Sequence edits to a minibinder against ABC-three component system middle component 8

The target is ABC-three component system middle component 8, from Eubacteriales.

Target sequence: MIKPTKFLNLNTCILKISSEILSILIEEKSITFSDLQSKLLKDSNEDYEYNFLPSIDFLFLLGKIKYSPKTDILELIQ

Starting binder sequence: MKIDKETEEEAKKLIKEAKKMFKNNPEYVKKALKEFGFSGEVQYKQLKKFFEIIDEELKHNPEAFEAAIALLKILKKQ

Predicted starting complex, target first:
Amino acid sequence: MIKPTKFLNLNTCILKISSEILSILIEEKSITFSDLQSKLLKDSNEDYEYNFLPSIDFLFLLGKIKYSPKTDILELIQ
Amino acid sequence: MKIDKETEEEAKKLIKEAKKMFKNNPEYVKKALKEFGFSGEVQYKQLKKFFEIIDEELKHNPEAFEAAIALLKILKKQ
């Protein structure tokens, strides 16, 4: 194990990051994956870097976002 | 913070439905994860661990429960 994160908070990070992603999408309507990642990771939080993709995947499972690979755009499903 | 019973049950339902989707559609989940350009197996394993422990975390970790409530509130404002 070379990435010592606080394993007690893994679930909190996914739920918290998911909430932050939704808040951004509500305001922006759509955003590229690259821009979203930059907005969330600008302060270099390792827990955010580790949990960003699982949080996107969690929102996808909820049926709340869609991704367009050709344009790299994430959108909120209303 | 005072959380009413209906809001608590809605947050639990949100997590339960995401878990059900994850369990019932493993190949769909892995394919969707891979569309973001990352290893779908790593993210799948992270999300699997999240769903294995989230019920206990919600019972015993106030930060996890508060994160779930915050996510629910954002979803209800859409």

All structures and binding outcomes described here are computed predictions, and none has been measured experimentally.

Variant 1. F36P replaces a binder loop residue that rests against target Phe33, Ile56 and Tyr67. Against the target, the F36P form is predicted to perform better than the starting design, and it becomes the incumbent. Pro36 keeps only the contact with target Phe33, while binder Lys49 gains one with target Leu10. Proline may restrain the loop enough to outweigh the lost aromatic surface.

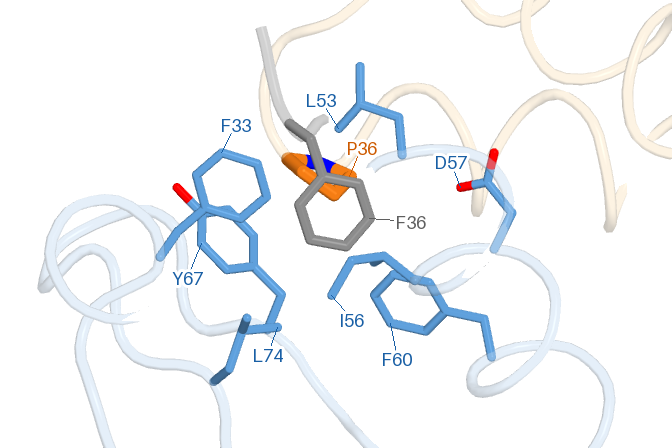
F36P near target Phe33, Ile56 and Tyr67, with the old side chain in gray, the new one in orange and target residues in blue. Only one of the repeated predictions is pictured each time, with dashes for its possible hydrogen bonds; the discussion ignores those that don't recur across predictions.

Variant 2. L33R, F50L, I53T and E57R are made together. Binder Leu33 contacts target Asp57, while in helix 3, Phe50 lies against target Asn11, Ile14, Leu15 and Phe58, Glu57 meets target Asn11, and Ile53 grazes it. On this prediction, the edits would make binding much weaker. No reliable complex emerges. Losing the Phe50 ring is a plausible cause, although its effect is not isolated.

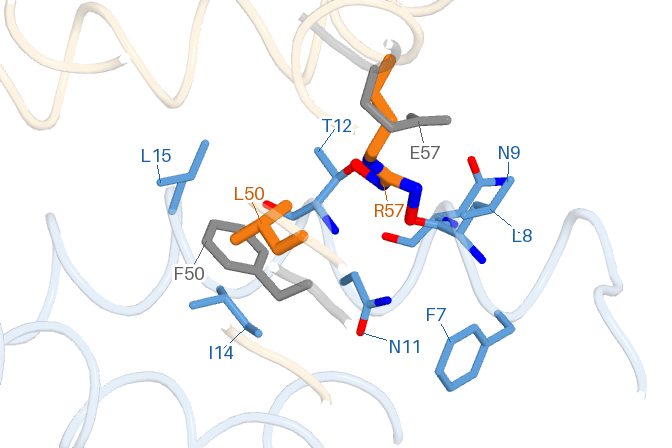
F50L and E57R near target Asn9, Asn11, Ile14 and Leu15.

Variant 3. L14K alters a helix 1 residue that contacts target Leu62. When it is introduced into the incumbent, predicted binding is weakened. Lys14 only brushes that leucine, and new contacts from binder Phe38 to target Ile56 and Tyr67 do not compensate. A charged side chain probably covers this nonpolar spot less well.

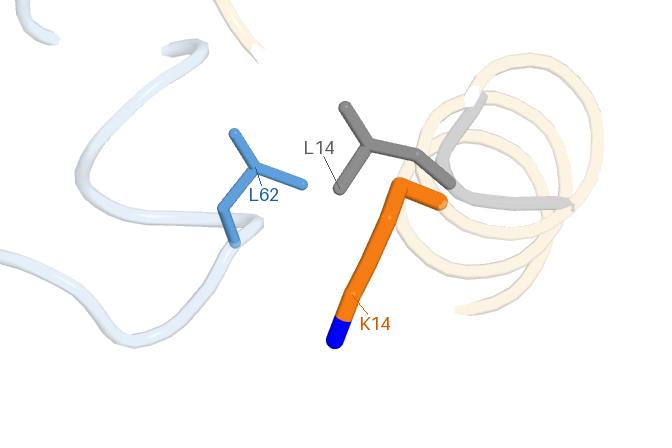
L14K beside target Leu62.

Variant 4. The edits are L33F, I53S, A64V and I74V. Binder Leu33 lies against target Asp57, and Ile53 skims target Asn11. In helix 4, Ala64 lightly touches target Thr12 and Leu15, and Ile74 meets target Ser19 and Leu22. With these edits, predicted binding gets much better, and all four are carried forward. Binder Phe33 settles among target Phe33, Ile56, Tyr67 and Leu74, while Val74 retains target Leu22. Target Asn11 now contacts Val64 and forms a hydrogen bond with Ser53 and a backbone hydrogen bond with Phe50. Both the filled hydrophobic patch and the polar pairing may help, but no single edit can be credited.

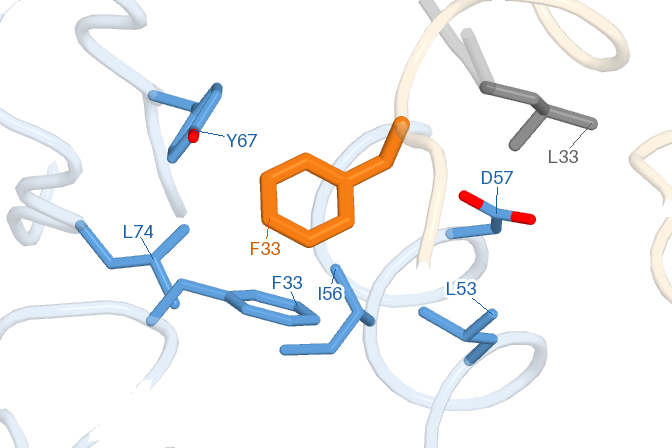
L33F among target Phe33, Ile56, Asp57, Tyr67 and Leu74.

Variant 5. L14M, I15F and M21W in helix 1 accompany K49V in helix 3. Binder Leu14 and Met21 contact target Leu62 and Leu61 respectively, Ile15 has no stable partner, and Lys49 grazes target Leu10. According to the structural model, the combination decreases binding. Met14 and Trp21 keep the same partners, Phe15 reaches target Leu15 and Phe58, and Val49 rests on target Leu10. However, binder Ala18 loses target Phe58, Phe50 loses target Leu10, and Gln46 loses its hydrogen bond to target Asn51. The added bulk may displace contacts worth more than those it creates.

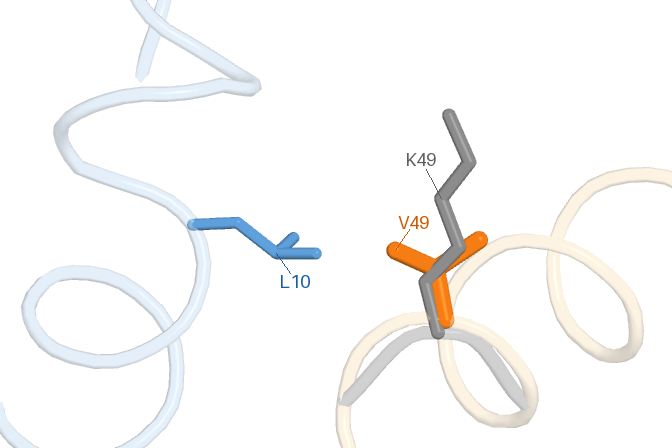
K49V beside target Leu10.

Variant 6. I15V is combined with the loop edits F38R, N61G and Q78P. Binder Ile15 makes no lasting contact, Phe38 leans on target Leu53, Asn61 skims target Asn9, and Gln78 brushes target Ile26, Lys64, Leu76 and Ile77. Predicted binding goes down sharply, and the binder cannot be placed with confidence. A charge facing target Leu53 could be responsible, as could altered loop geometry from glycine or proline.

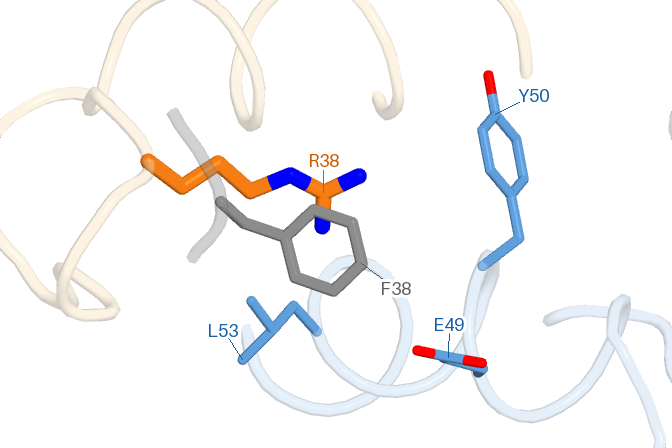
F38R near target Glu49, Tyr50 and Leu53.

Variant 7. L47W, F51Y, L71M and V74E span helices 3 and 4. Binder Leu47 contacts target Asp57, Phe51 covers target Phe58 and Leu61, Leu71 meets target Ser18, Ser19 and Phe58, and Val74 touches target Leu22. This form is predicted to perform far worse than the incumbent. With no dependable bound structure, crowding and added polarity against a largely nonpolar surface are only possible explanations.

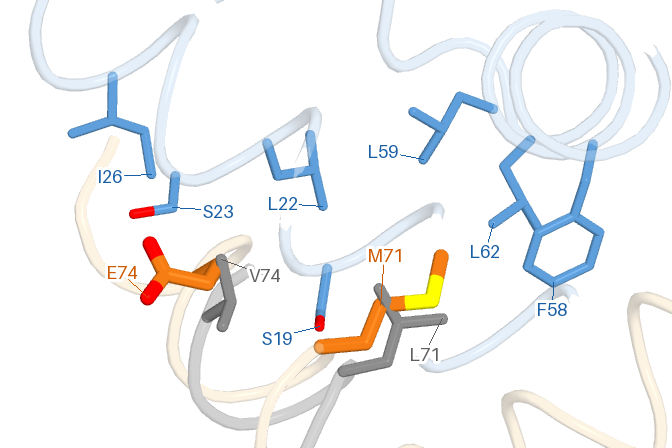
L71M and V74E near target Ser19, Leu22 and Phe58.

Variant 8. The edits are F22W, F33L, F50Y and V74I. Binder Phe22 contacts target Leu61, Phe33 occupies the patch around target Ile56 and Tyr67, and Val74 meets target Leu22. Binder Phe50 sits among target Leu10, Asn11, Ile14, Leu15 and Phe58. On this prediction, the set would make binding much weaker. No trustworthy arrangement is found. Two edits restore starting residues and two enlarge aromatic side chains, so lost packing and crowding may both contribute.

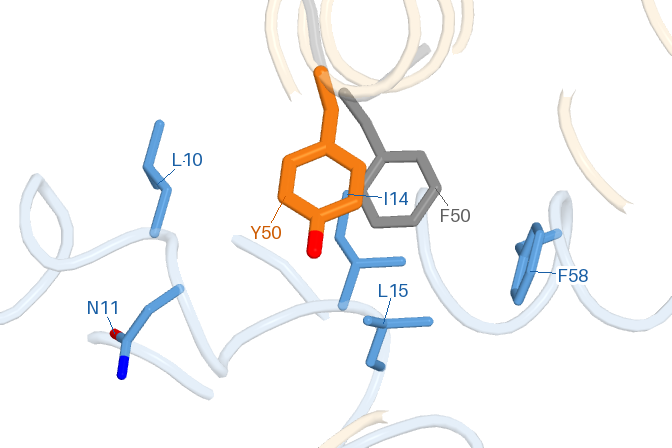
F50Y among target Leu10, Asn11, Ile14, Leu15 and Phe58.

Variant 9. E35L, Q46I, I54P and V74R are made together. Binder Glu35 has no regular partner, whereas Gln46 hydrogen-bonds to target Asn51 and the backbone of target Tyr50, and touches target Pro54. Binder Ile54 and Val74 contact target Asn11 and Leu22 respectively. When these edits enter the incumbent, predicted binding is greatly weakened, and the binding mode is unresolved. Proline could disrupt helix 3, isoleucine cannot make glutamine's side-chain hydrogen bonds, and arginine brings charge to a leucine contact.

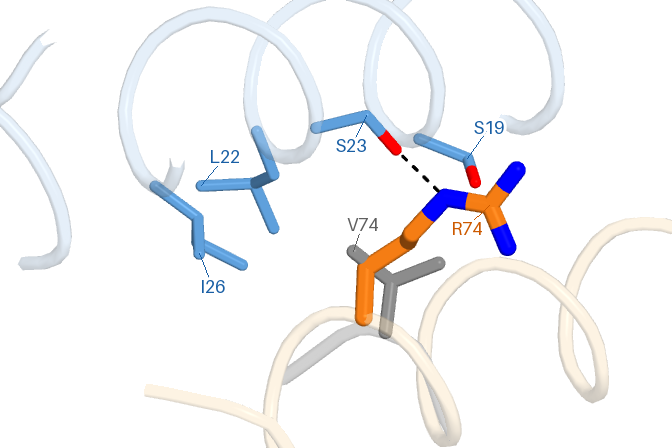
V74R near target Ser19, Leu22, Ser23 and Ile26.

Variant 10. F50Y alone adds a hydroxyl to the binder ring lying among target Leu10, Asn11, Ile14, Leu15 and Phe58. Here, modelled binding gets much worse. Binder Tyr50 keeps only target Ile14 and Leu15, and the backbone hydrogen bond to target Asn11 disappears. The binder shifts, gaining contacts through Phe38 and Ser39 but losing others through Leu14, Ala32 and Phe33. The site apparently cannot accommodate the hydroxyl, which could be enough to explain variant 8.

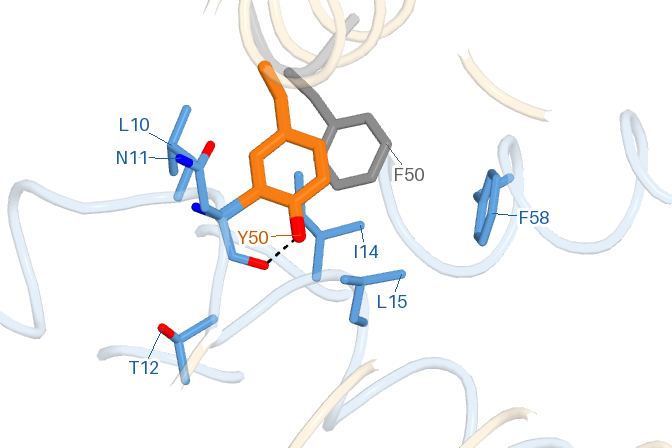
F50Y with target Leu10, Asn11, Thr12, Ile14, Leu15 and Phe58.

Variant 11. F33V is paired with Q78W. Binder Phe33 contacts target Phe33, Ile56, Tyr67 and Leu74, while the terminal Gln78 loosely meets target Ile26, Lys64, Leu76 and Ile77. According to the structural model, the pair decreases binding. Val33 only grazes target Ile56 and Asp57, and binder Gln46 loses its hydrogen bond to the target Tyr50 backbone. Trp78 lies against target Ile26, Leu76, Ile77 and Gln78, but this gain seems insufficient to offset the losses.

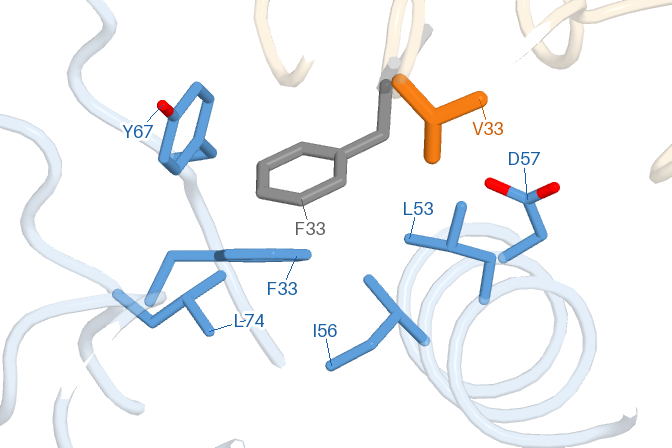
F33V near target Phe33, Ile56, Asp57, Tyr67 and Leu74.

Variant 12. M21V and L75V shorten two binder side chains, Met21 facing target Leu61 and Leu75 facing target Leu22 and Lys64. Predicted binding goes up, and this variant becomes the incumbent. Val21 retains its partner, while Val75 scarcely reaches either of its own. Binder Ala18, Val74 and Gln78 gain contacts with target Leu61, Ser23 and Ile26 respectively, and Ala32 loses target Phe60. Smaller side chains may let helices 1 and 4 sit closer to the target, though neither edit is tested alone.

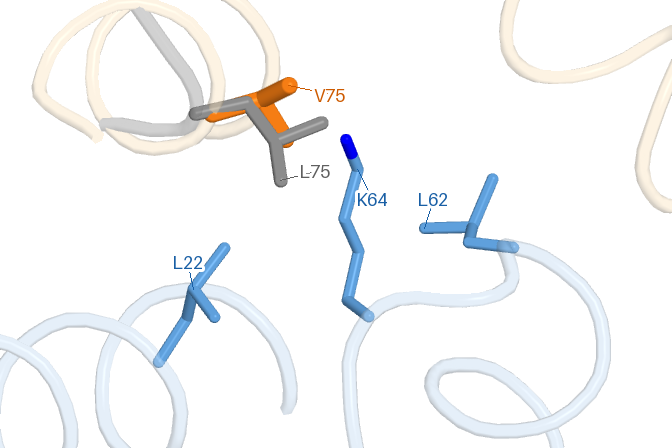
L75V near target Leu22, Leu62 and Lys64.

Variant 13. E35Q is paired with L47M. Binder Glu35 has no persistent contact, and Leu47 lightly touches target Ile14, Pro54, Asp57, Phe58 and Leu61. This form is predicted to perform on a par with the incumbent, which is retained. Gln35 brushes target Tyr67, and Met47 sits more firmly against target Pro54, Asp57 and Phe58. The closer contact brings no evident benefit, perhaps because immobilizing a flexible methionine has a cost.

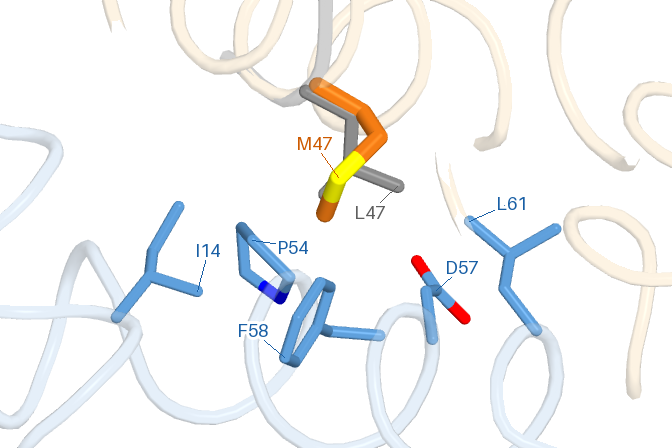
L47M near target Pro54, Asp57 and Phe58.

Variant 14. The edits are F22Y, F33W, F50A and A67R. Binder Phe22 contacts target Leu61, Phe50 fills its site around target Ile14 and Phe58, and Ala67 meets target Leu15. In this incumbent, binder Phe33 only skims target Asp57. On this prediction, the edits would make binding much weaker. No credible complex results. Emptying the Phe50 site and forcing arginine against a leucine are both plausible causes.

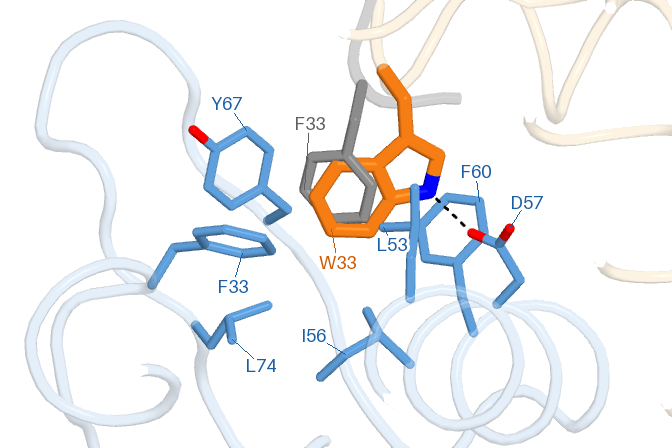
F33W near target Phe33, Ile56, Asp57, Phe60 and Tyr67.

Variant 15. F22L accompanies Q46I. Binder Phe22 rests on target Leu61, while Gln46 contacts target Leu10, Tyr50 and Pro54 and hydrogen-bonds to target Asn51. When the pair is introduced, predicted binding is greatly weakened. Binder Leu22 keeps its partner, but Ile46 retains only target Tyr50 and Pro54. Despite new contacts from binder Tyr28, Val29 and Ala32, Ala18 loses target Leu61 and Leu62, and Phe50 loses target Leu10. The missing hydrogen bond, the missing ring or both may unsettle the helices.

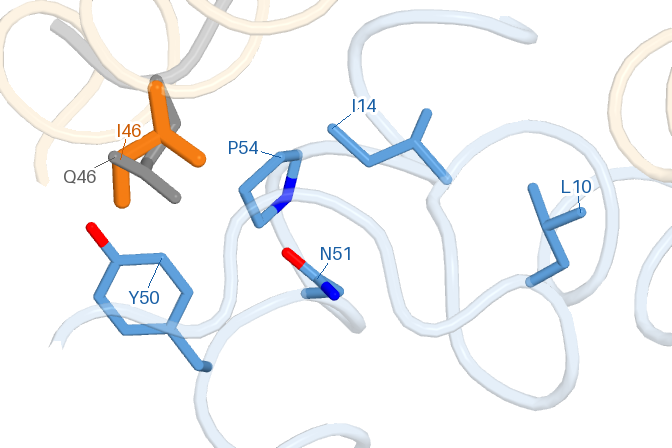
Q46I near target Leu10, Tyr50, Asn51 and Pro54.

Variant 16. A67R alone changes the helix 4 residue that lies against target Leu15. With this edit, modelled binding gets much worse, and the binder has no well-defined placement. A long, charged side chain probably cannot fit where a methyl group meets the target. This edit could by itself account for variant 14.

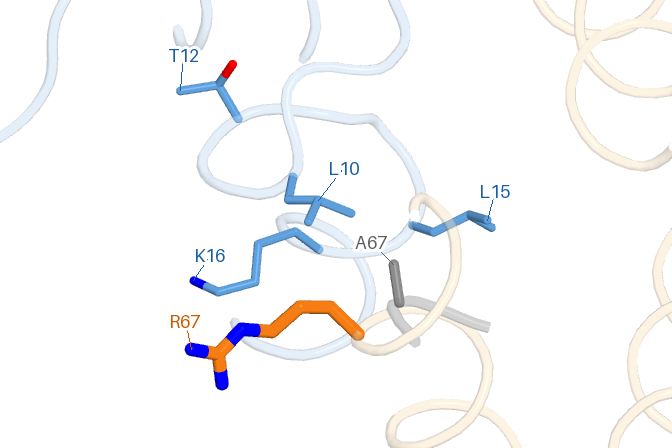
A67R near target Thr12, Leu15 and Lys16.

Variant 17. E35Q alone neutralizes a binder loop residue with no consistent target contact. According to the structural model, it leaves binding essentially unaffected, and it is not carried forward. Gln35 grazes target Tyr67, and binder Gln43 gains a hydrogen bond to target Asp57. Together with variant 13, this suggests that the charge at position 35 matters little.

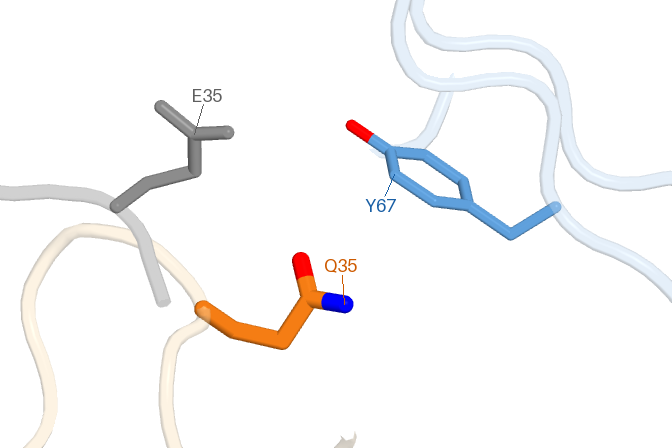
E35Q beside target Tyr67, with the old binder superimposed on the new pose.

Variant 18. L47A and F50K both fall in helix 3. Binder Leu47 loosely borders the surface around target Pro54 and Phe58, and Phe50 contacts target Leu10, Asn11, Ile14, Leu15 and Phe58. Predicted binding goes down steeply, leaving no reliable structure to inspect. A charge in this mostly hydrophobic site is a likely cause, and shortening Leu47 may remove further support.

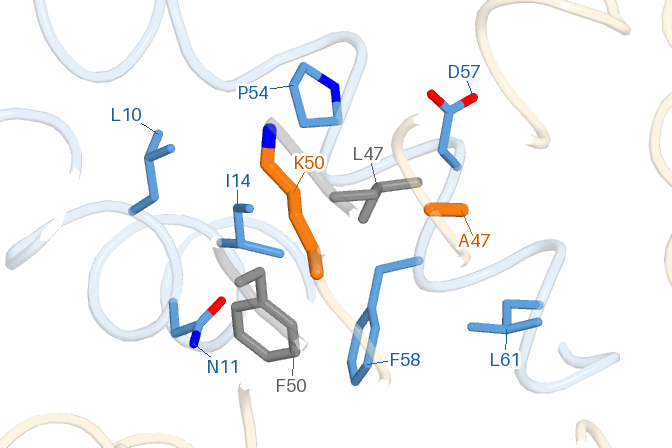
F50K and L47A near target Asn11, Ile14, Pro54 and Phe58.

The best design is variant 12, which carries M21V, L33F, F36P, I53S, A64V, I74V and L75V. It is predicted to bind far better than the starting design, and its interface is modelled with confidence.

Final binder sequence: MKIDKETEEEAKKLIKEAKKVFKNNPEYVKKAFKEPGFSGEVQYKQLKKFFESIDEELKHNPEVFEAAIALLKVVKKQ

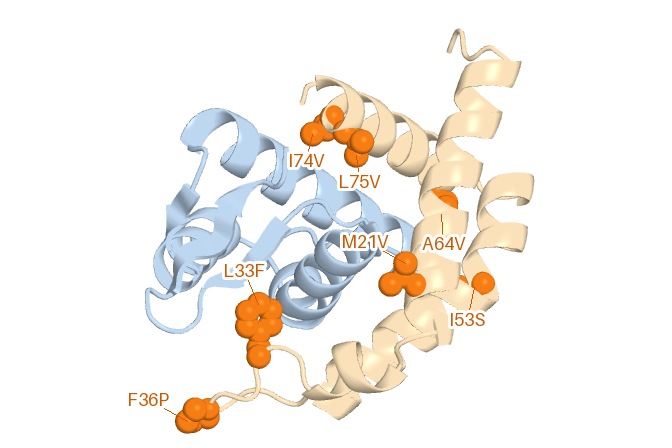
The final complex, with the target in pale blue, the binder in pale orange and side chains that differ from the start as orange spheres.

The predictions favor a binder that places phenylalanine at position 50, among target Leu10, Asn11, Ile14, Leu15 and Phe58, and a small residue such as alanine at position 67, against target Leu15. Tyrosine at the former and arginine at the latter are each very damaging alone. The nonpolar surface of target Phe58, Leu61 and Leu62 is covered by binder Leu14, Ala18, Val21, Phe22, Phe51 and Leu71, with leucine preferred over lysine at position 14. Binder Phe38 covers target Leu53. Polar partners complete the interface, with binder Gln46, Ser53 and Glu57 hydrogen-bonding to target Asn51, Asn11 and Asn9 respectively, although their individual worth is untested.

Proline is favored over phenylalanine at binder position 36. Valines at 21, 64, 74 and 75 and phenylalanine at 33 have support only from combined edits, and that ring's hydrophobic contacts do not persist in the final model. Position 35 accepts glutamine, and position 47 tolerates methionine alongside it. The predictions argue against placing charges opposite the target's nonpolar residues, and against adding bulk that gains new contacts at the expense of established packing and hydrogen bonds.